The site on ribosome maturation factor RimM from Porphyromonas macacae, a protein that helps the small ribosomal subunit mature, poses a mixed chemical problem. A greasy patch of strand residues wants to be buried, but acidic and basic side chains crowd its edges. A binder must cover the grease without stranding those charges. Everything said here about structure and binding is a structure prediction model's reasonable guess, not a laboratory measurement.

Target, RimM: MIEQKDFQQIGFLGKIHGVRGEITADLNVDLSELIEEEDKLFLMLEINKLLVPFRLESYRPKGAELSLLKFHKIDTKEKAGKLQGLRVWLSKEYLEDVSEDLITDWRFFIDYNFFDDNGTPIGQIIDIEDSTANILFVVRNNCNKEILIPIIPENVTKVDQDNGYIYMIIPEGLLDL
Starting binder, a 78-residue minibinder: SSLLKMRGAMMAILRIFIAHYEEKGDTESAEISKRNLEILEKIKAAAKTEKEAEGYKKDLMEVAGVIEALGEKYKENN

Structure prediction before any mutation:
Amino acid sequence: MIEQKDFQQIGFLGKIHGVRGEITADLNVDLSELIEEEDKLFLMLEINKLLVPFRLESYRPKGAELSLLKFHKIDTKEKAGKLQGLRVWLSKEYLEDVSEDLITDWRFFIDYNFFDDNGTPIGQIIDIEDSTANILFVVRNNCNKEILIPIIPENVTKVDQDNGYIYMIIPEGLLDL
Amino acid sequence: SSLLKMRGAMMAILRIFIAHYEEKGDTESAEISKRNLEILEKIKAAAKTEKEAEGYKKDLMEVAGVIEALGEKYKENN
Repeated sequence: MIEQKDFQQIGFLGKIHGVRGEITADLNVDLSELIEEEDKLFLMLEINKLLVPFRLESYRPKGAELSLLKFHKIDTKEKAGKLQGLRVWLSKEYLEDVSEDLITDWRFFIDYNFFDDNGTPIGQIIDIEDSTANILFVVRNNCNKEILIPIIPENVTKVDQDNGYIYMIIPEGLLDL
Repeated sequence: SSLLKMRGAMMAILRIFIAHYEEKGDTESAEISKRNLEILEKIKAAAKTEKEAEGYKKDLMEVAGVIEALGEKYKENN
């Protein structure tokens, strides 16, 4: 599918919610600002390996990990039920301005406290090592040793800007120092 | 930056529609998609900032309506 290069998968639709066509989703992007800013926001749903536009009417968080979505003209639980499990894609136009700018400027996280995905403190990010092949966090641990952690954007699980915390899945073996 | 991004997203959607409707042999829907992509390309050439794009907001909303209509055709056939 040549056109999918302009879109990024951002998650999956889950179970129907209520009787008015709402459906849960597990998304790795927070759409709150986009839906408030955009006059018409399209999400693409993958149906038979084709991306099909659905206009998003409402979006709200549901607990810590899920979202509730309402699509235009999807007004019954029967119509929403046909969408369960579908992959959700978003135009890369929106990703580069909101999430990608924050993530691609990894120097933003210098001085943050760095945790693994279980919340175990690893140390403080003191620098970025910006080699030709890889970008690495330089993390100083509680023993005053510097650890190089490969930056894999998909492994970032949480960012707490108010407290200056970042959480990542750390590749196995990197902490055997 | 919202109108410029919506325009870019809609251009990408219309490229999907052109490819699909040409493959299906639905020449009418493919031509509608091409005409609306051309409208967006002209707006892109004329409006490089959000302030300039505001002058084309009505045209952008009309293209969005066409995308919704073409998308409804997809949903009914699949």

In the starting model, binder helices 1 and 3 share the work. On helix 1, I13 sits on target F7, F42, M44 and P53, I16 covers F7 and L51, and K5 pairs with target D97. On helix 3, E68 bridges target K40 and R55, while Y74 and K75 lie along the strand residues L50, V52 and F54. This design is the first parent.

The first variant carries two helix 3 substitutions, A to F at position 64 and E to Y at position 68. A64 packs on target F42; E68 pairs with K40 and R55. The binder bearing both is predicted to underperform the parent by a wide margin, so the parent stays. The model finds no trustworthy placement for it. Tyrosine cannot replace glutamate's negative charge between two basic residues, which may contribute.

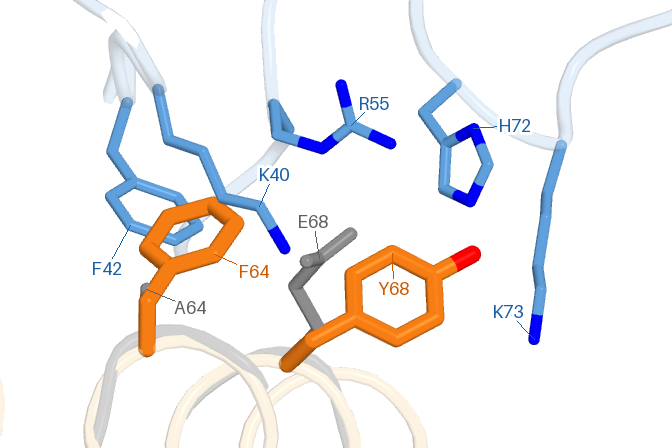
E to Y at position 68 and A to F at position 64, laid onto the earlier design's pose, with target K40, F42, R55, H72 and K73. The close-ups each come from a single predicted structure, whose polar contacts are dashed; the text follows the consensus of the predictions, so the two can differ.

The next variant combines K to Q at position 5, M to F at position 61, A to S at position 64 and E to M at position 68. K5 lies on target E93 and Y94 and pairs with D97; M61 touches D39 and K40. For this binder, the set is expected to hinder binding severely, and the parent is kept. Again no reliable pose emerges. Two charged partners are neutralized at once, a plausible cost, though the four changes cannot be separated.

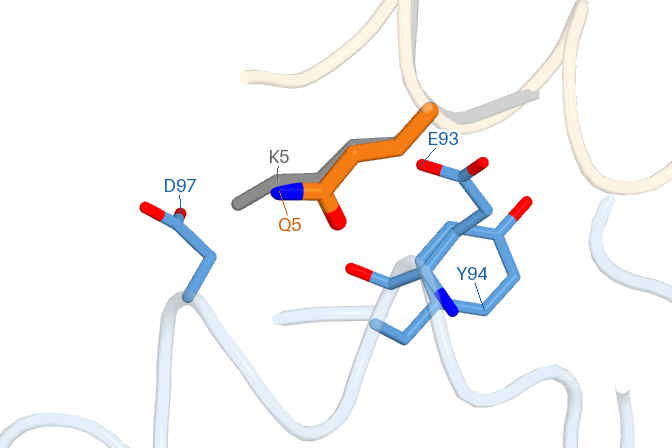
K to Q at position 5, laid onto the earlier design's pose, with target E93, Y94 and D97.

A single substitution follows on helix 1: A to F at position 9, where the small alanine rests on target Y94. The predicted interface is likely far worse than the parent's, which remains in place. The binder no longer settles confidently on the target. With nothing else changed, the phenylalanine is responsible, perhaps because its bulk does not fit where alanine did.

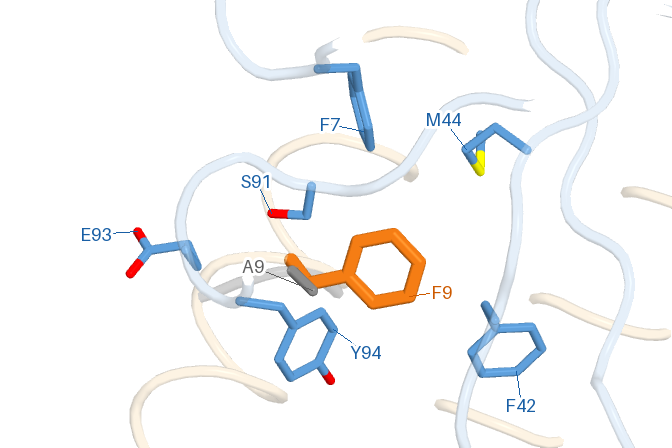
A to F at position 9, with target F7, F42, M44, S91, E93 and Y94.

Another variant takes K to Q at position 5, A to S at position 9, I to V at position 67 and E to Y at position 72. I67 packs on target F42 and P53, and E72 lies against K73. The binder's grip on the target is, by prediction, greatly loosened, and the parent carries on. No dependable pose is available to show which change matters; losing charge at both 5 and 72 is one possible contributor.

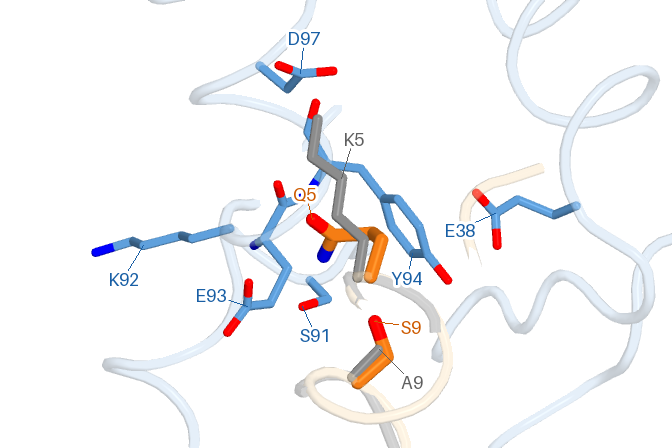
K to Q at position 5 and A to S at position 9, laid onto the earlier design's pose, with target E38, S91, K92, E93, Y94 and D97.

Now S to G at position 2, I to P at position 13, A to V at position 19 and K to H at position 57 are made together. S2 only grazes target E38, A19 has no steady contact, I13 sits on the greasy patch and K57 pairs with D39. The binder bearing them is predicted to fall far short of the parent, which stays. The interface is not confidently placed. Proline at 13 is a likely suspect, since it gives up isoleucine's larger greasy surface and can disturb a helix.

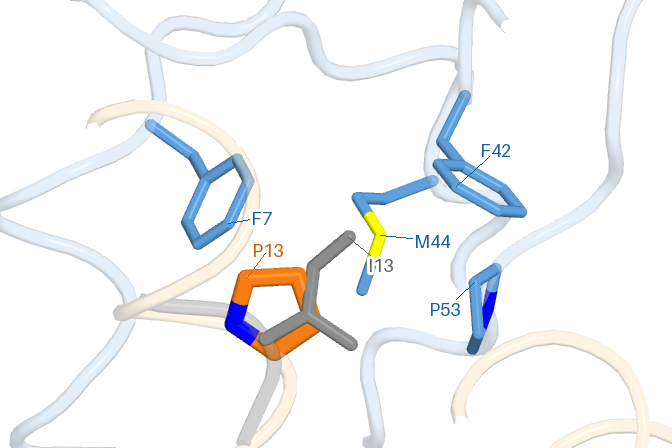
I to P at position 13, laid onto the earlier design's pose, with target F7, F42, M44 and P53.

The following pair is G to A at position 71 and N to G at position 78. G71 only brushes target V52 and P53, and N78 only brushes N48. For this binder, the pair is predicted to help binding, and it becomes the new parent. A71 now packs on P53, G78 has no steady contact, and R15 gains a salt bridge with D6. Alanine's added methyl group offers P53 a little more greasy surface, though the pair is untested apart.

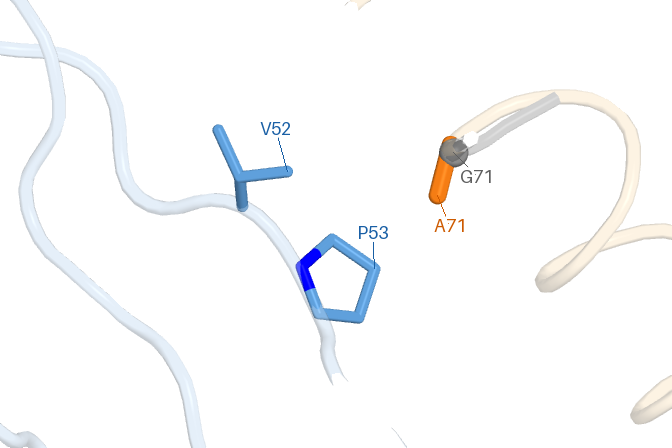
G to A at position 71, with the old binder laid onto the new pose, and target V52 and P53.

On that parent, a variant brings L to M at position 4, A to F at position 9, A to G at position 12 and K to F at position 75. L4 touches target Q161, A9 touches Y94, A12 touches D6 and F7, and K75 lies on V52 and F54. The predicted interface is likely worse than the parent's, so none of these is carried forward. F75 reaches F54, I74, K82 and L83, but F9 spreads over F7, F42 and M44 while I13 loses F7 and F42. The bulky ring may be displacing a useful contact.

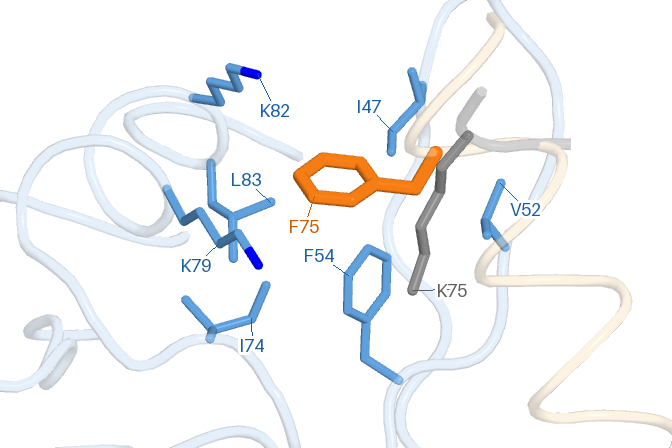
K to F at position 75, with target I47, V52, F54, I74, K79, K82 and L83.

Next come I to L at position 16, L to F at position 70, K to F at position 75 and G to N at position 78. I16 packs on target F7 and L51, K75 on V52 and F54; L70 and G78 have no steady contact. The binder's modelled grip is tightened, and all four substitutions enter the new parent. L16 adds contact with E3, and F75 again covers F54, I74, K82 and L83. Replacing lysine with a greasy ring beside a basic residue is a sensible gain, but the credit remains shared.

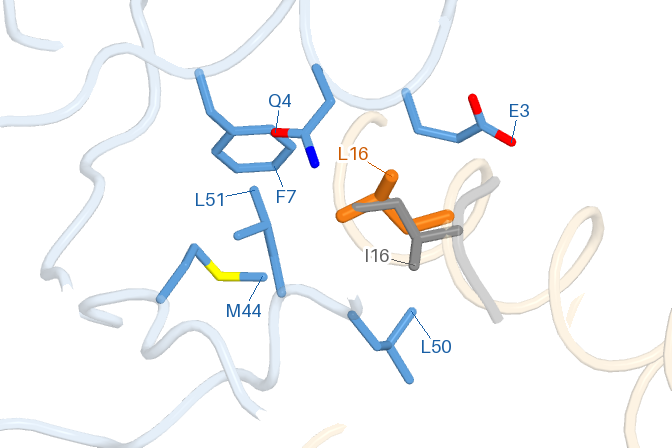
I to L at position 16, with target E3, Q4, F7, M44, L50 and L51.

A further set is S to L at position 1, L to A at position 16, F to M at position 17 and E to D at position 68. S1 skims target E37, L16 packs on E3, F7 and L51, F17 covers P53, and E68 bridges K40 and R55. The binder bearing these is predicted to underperform the parent, which is retained. D68 keeps both salt bridges, but A16 only grazes E3 and M17 has no steady contact. Lost greasy surface on helix 1 is the likelier explanation.

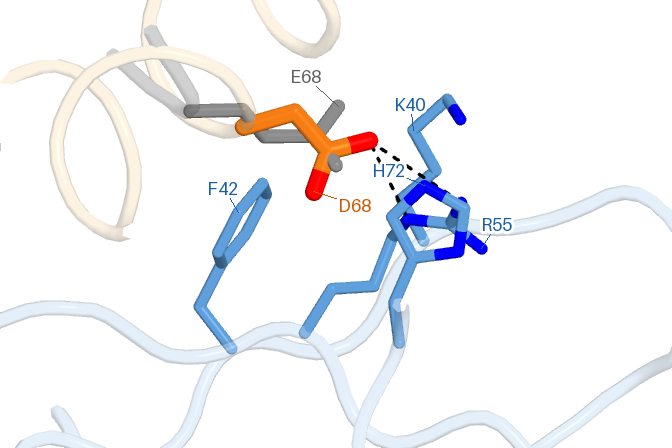
E to D at position 68, with target K40, F42, R55 and H72.

Two substitutions are then paired: L to I at position 16 and A to R at position 71, where alanine packs on target P53. For this binder, they are expected to be about neutral, and the parent is kept. I16 holds F7 and L51 without E3. R71 packs on V52, P53 and F54 and hydrogen-bonds to the backbone of H72, while R15 loses its salt bridge with D6. These gains and losses may roughly cancel.

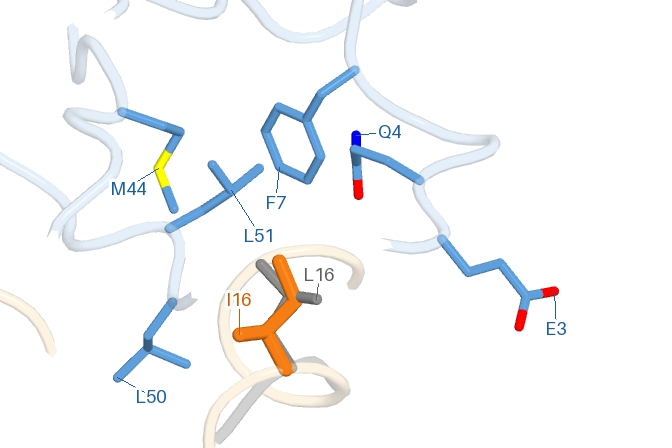
L to I at position 16, with target E3, Q4, F7, M44, L50 and L51.

The next variant has I to V at position 13, R to K at position 15, L to P at position 16 and F to L at position 75. I13 packs on target F7, F42, M44 and P53; R15 pairs with D6. Its predicted interface is likely worse than the parent's, and the parent stands. V13 loses F42, K15 has no steady contact, P16 merely skims E3, and L75 keeps only F54. The common thread is reduced side-chain coverage, with no single culprit identified.

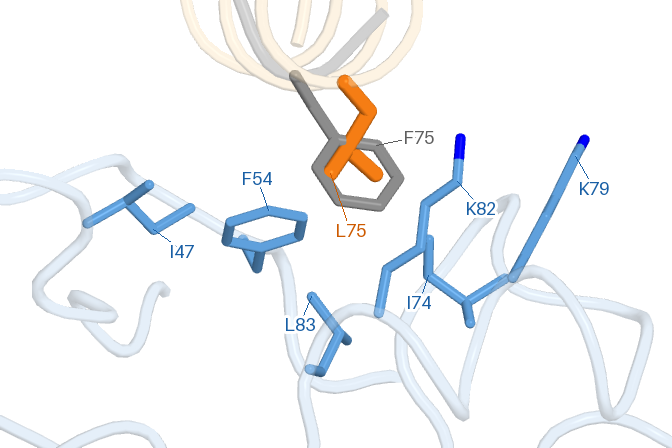
F to L at position 75, with target I47, F54, I74, K79, K82 and L83.

On helix 3, I to Y at position 67 is joined by Y to V at position 74. I67 packs on target F42 and P53, and Y74 on I47, L50 and V52. The binder's computed hold is much looser, so the parent is unchanged. Y67 keeps its predecessor's contacts, whereas V74 loses L50. The smaller valine may cover too little, but the contacts do not fully explain so large a drop.

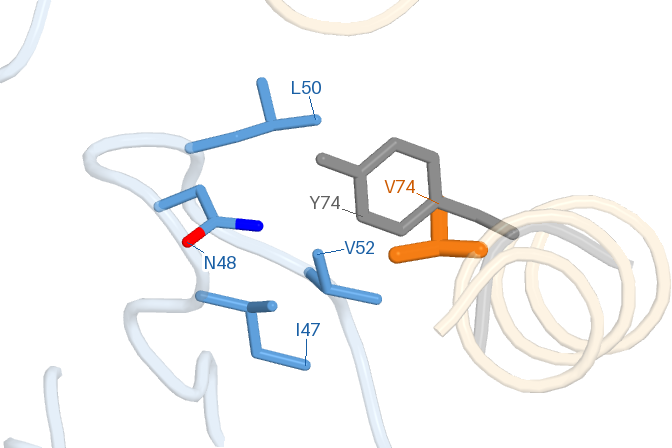
Y to V at position 74, with target I47, N48, L50 and V52.

A lone substitution, G to F at position 8, tests a spot where glycine barely meets target E93. The binder bearing it is predicted to underperform the parent, which remains. F8 does pack on E93, so contact increases. A greasy ring is a poor chemical match for an acidic side chain, which may explain the result.

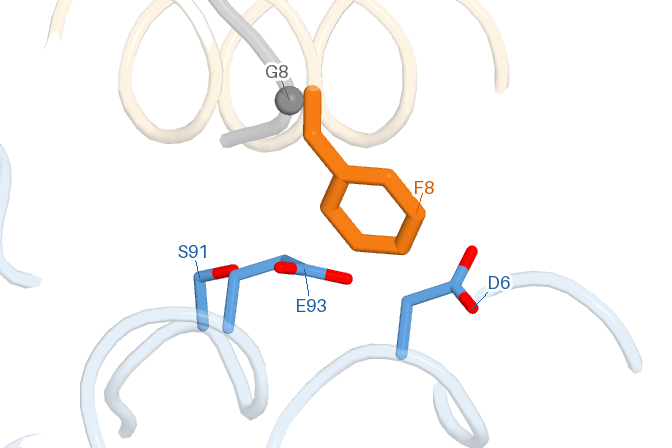
G to F at position 8, with target D6, S91 and E93.

Then L to Q at position 16 is combined with G to P at position 65, a position without steady target contact. L16 packs on target E3, F7 and L51. For this binder, the pair is predicted to be close to binding-neutral, and the parent is kept. Q16 touches L50 and L51 and hydrogen-bonds to the backbone of L51. That polar contact may offset the lost cover over F7.

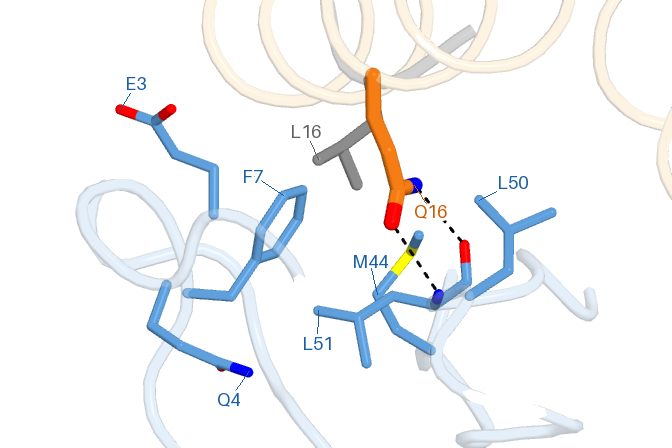
L to Q at position 16, with target E3, Q4, F7, M44, L50 and L51.

One substitution is made next, A to L at position 64, where alanine packs on target K40 and F42. The predicted interface is likely better than the parent's, and this binder becomes the new parent. L64 meets the same two residues. Y74 gains a side-chain hydrogen bond to the backbone of I47, and N78 gains one with N48, while A9, M10 and I13 each lose a contact. Leucine's larger greasy side chain plausibly covers F42 better.

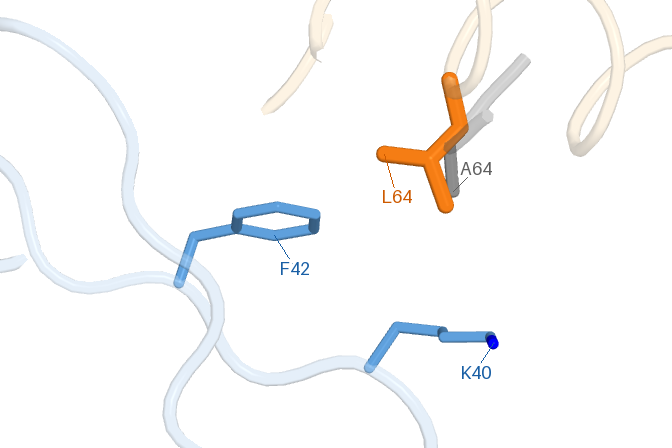
A to L at position 64, with target K40 and F42.

Another variant makes A to M at position 12, I to L at position 13, E to S at position 68 and F to T at position 75. A12 packs on target D6 and F7, I13 on F7, M44 and P53, E68 on F42 while pairing with R55, and F75 on F54, I74, K82 and L83. The binder's grip is predicted to be drastically loosened, and the parent is kept. No credible pose is found. Serine removes the charge facing R55 and threonine shrinks the greasy surface at 75; either could contribute.

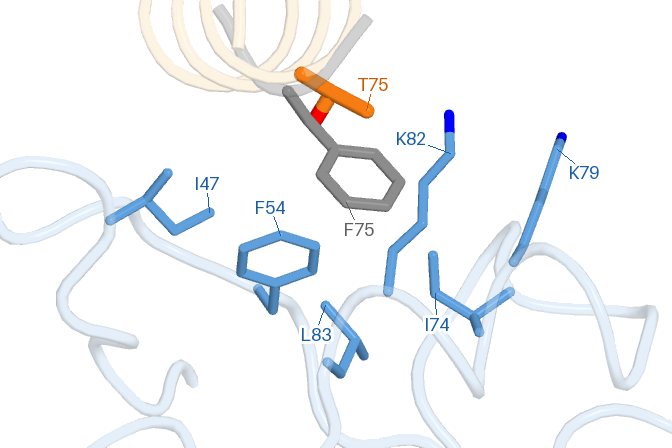
F to T at position 75, laid onto the earlier design's pose, with target I47, F54, I74, K79, K82 and L83.

The overall best is therefore the parent carrying L at 64, L at 16, A at 71, F at 70 and F at 75. It is predicted to be far better than the starting binder, with a confidently modelled interface.

Best binder: SSLLKMRGAMMAILRLFIAHYEEKGDTESAEISKRNLEILEKIKAAAKTEKEAEGYKKDLMEVLGVIEAFAEKYFENN

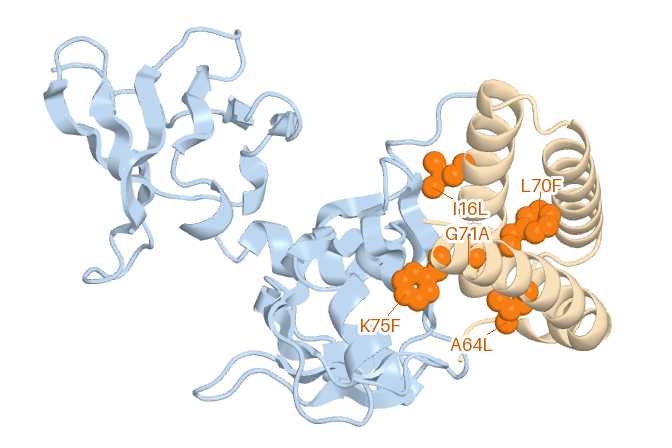
The whole complex, target pale blue and binder pale orange, with side chains that differ from the start as orange spheres.

What this target wants, as far as the predictions go, is a greasy core with charges kept at its edges. On helix 1, they favor isoleucine at 13 over target F7, M44 and P53; valine, leucine and proline appear only in losing combinations. Position 16 is more forgiving: leucine, isoleucine and glutamine all feature in viable designs, while alanine and proline occur in weaker sets. Phenylalanine at 17 is worth keeping over P53, though its replacement was never isolated.

On helix 3, leucine at 64 has the clearest support, having improved the prediction alone. Tyrosine at 74 and phenylalanine at 75 suit the strand edge, with less certainty because their tests were mixed with others. Alanine at 71 adds modest cover on P53, and arginine there looks tolerable.

For charge, the predictions favor glutamate at 68 facing R55. Aspartate can keep the salt bridges, but uncharged replacements appear only in failing sets. Lysine at 5 and arginine at 15 are sensible near the target's acids, though neither was tested alone. The clearest things to avoid are phenylalanine at 9 and at 8: each is predicted to hurt by itself, so these positions are best left small. More contact is not automatically better contact.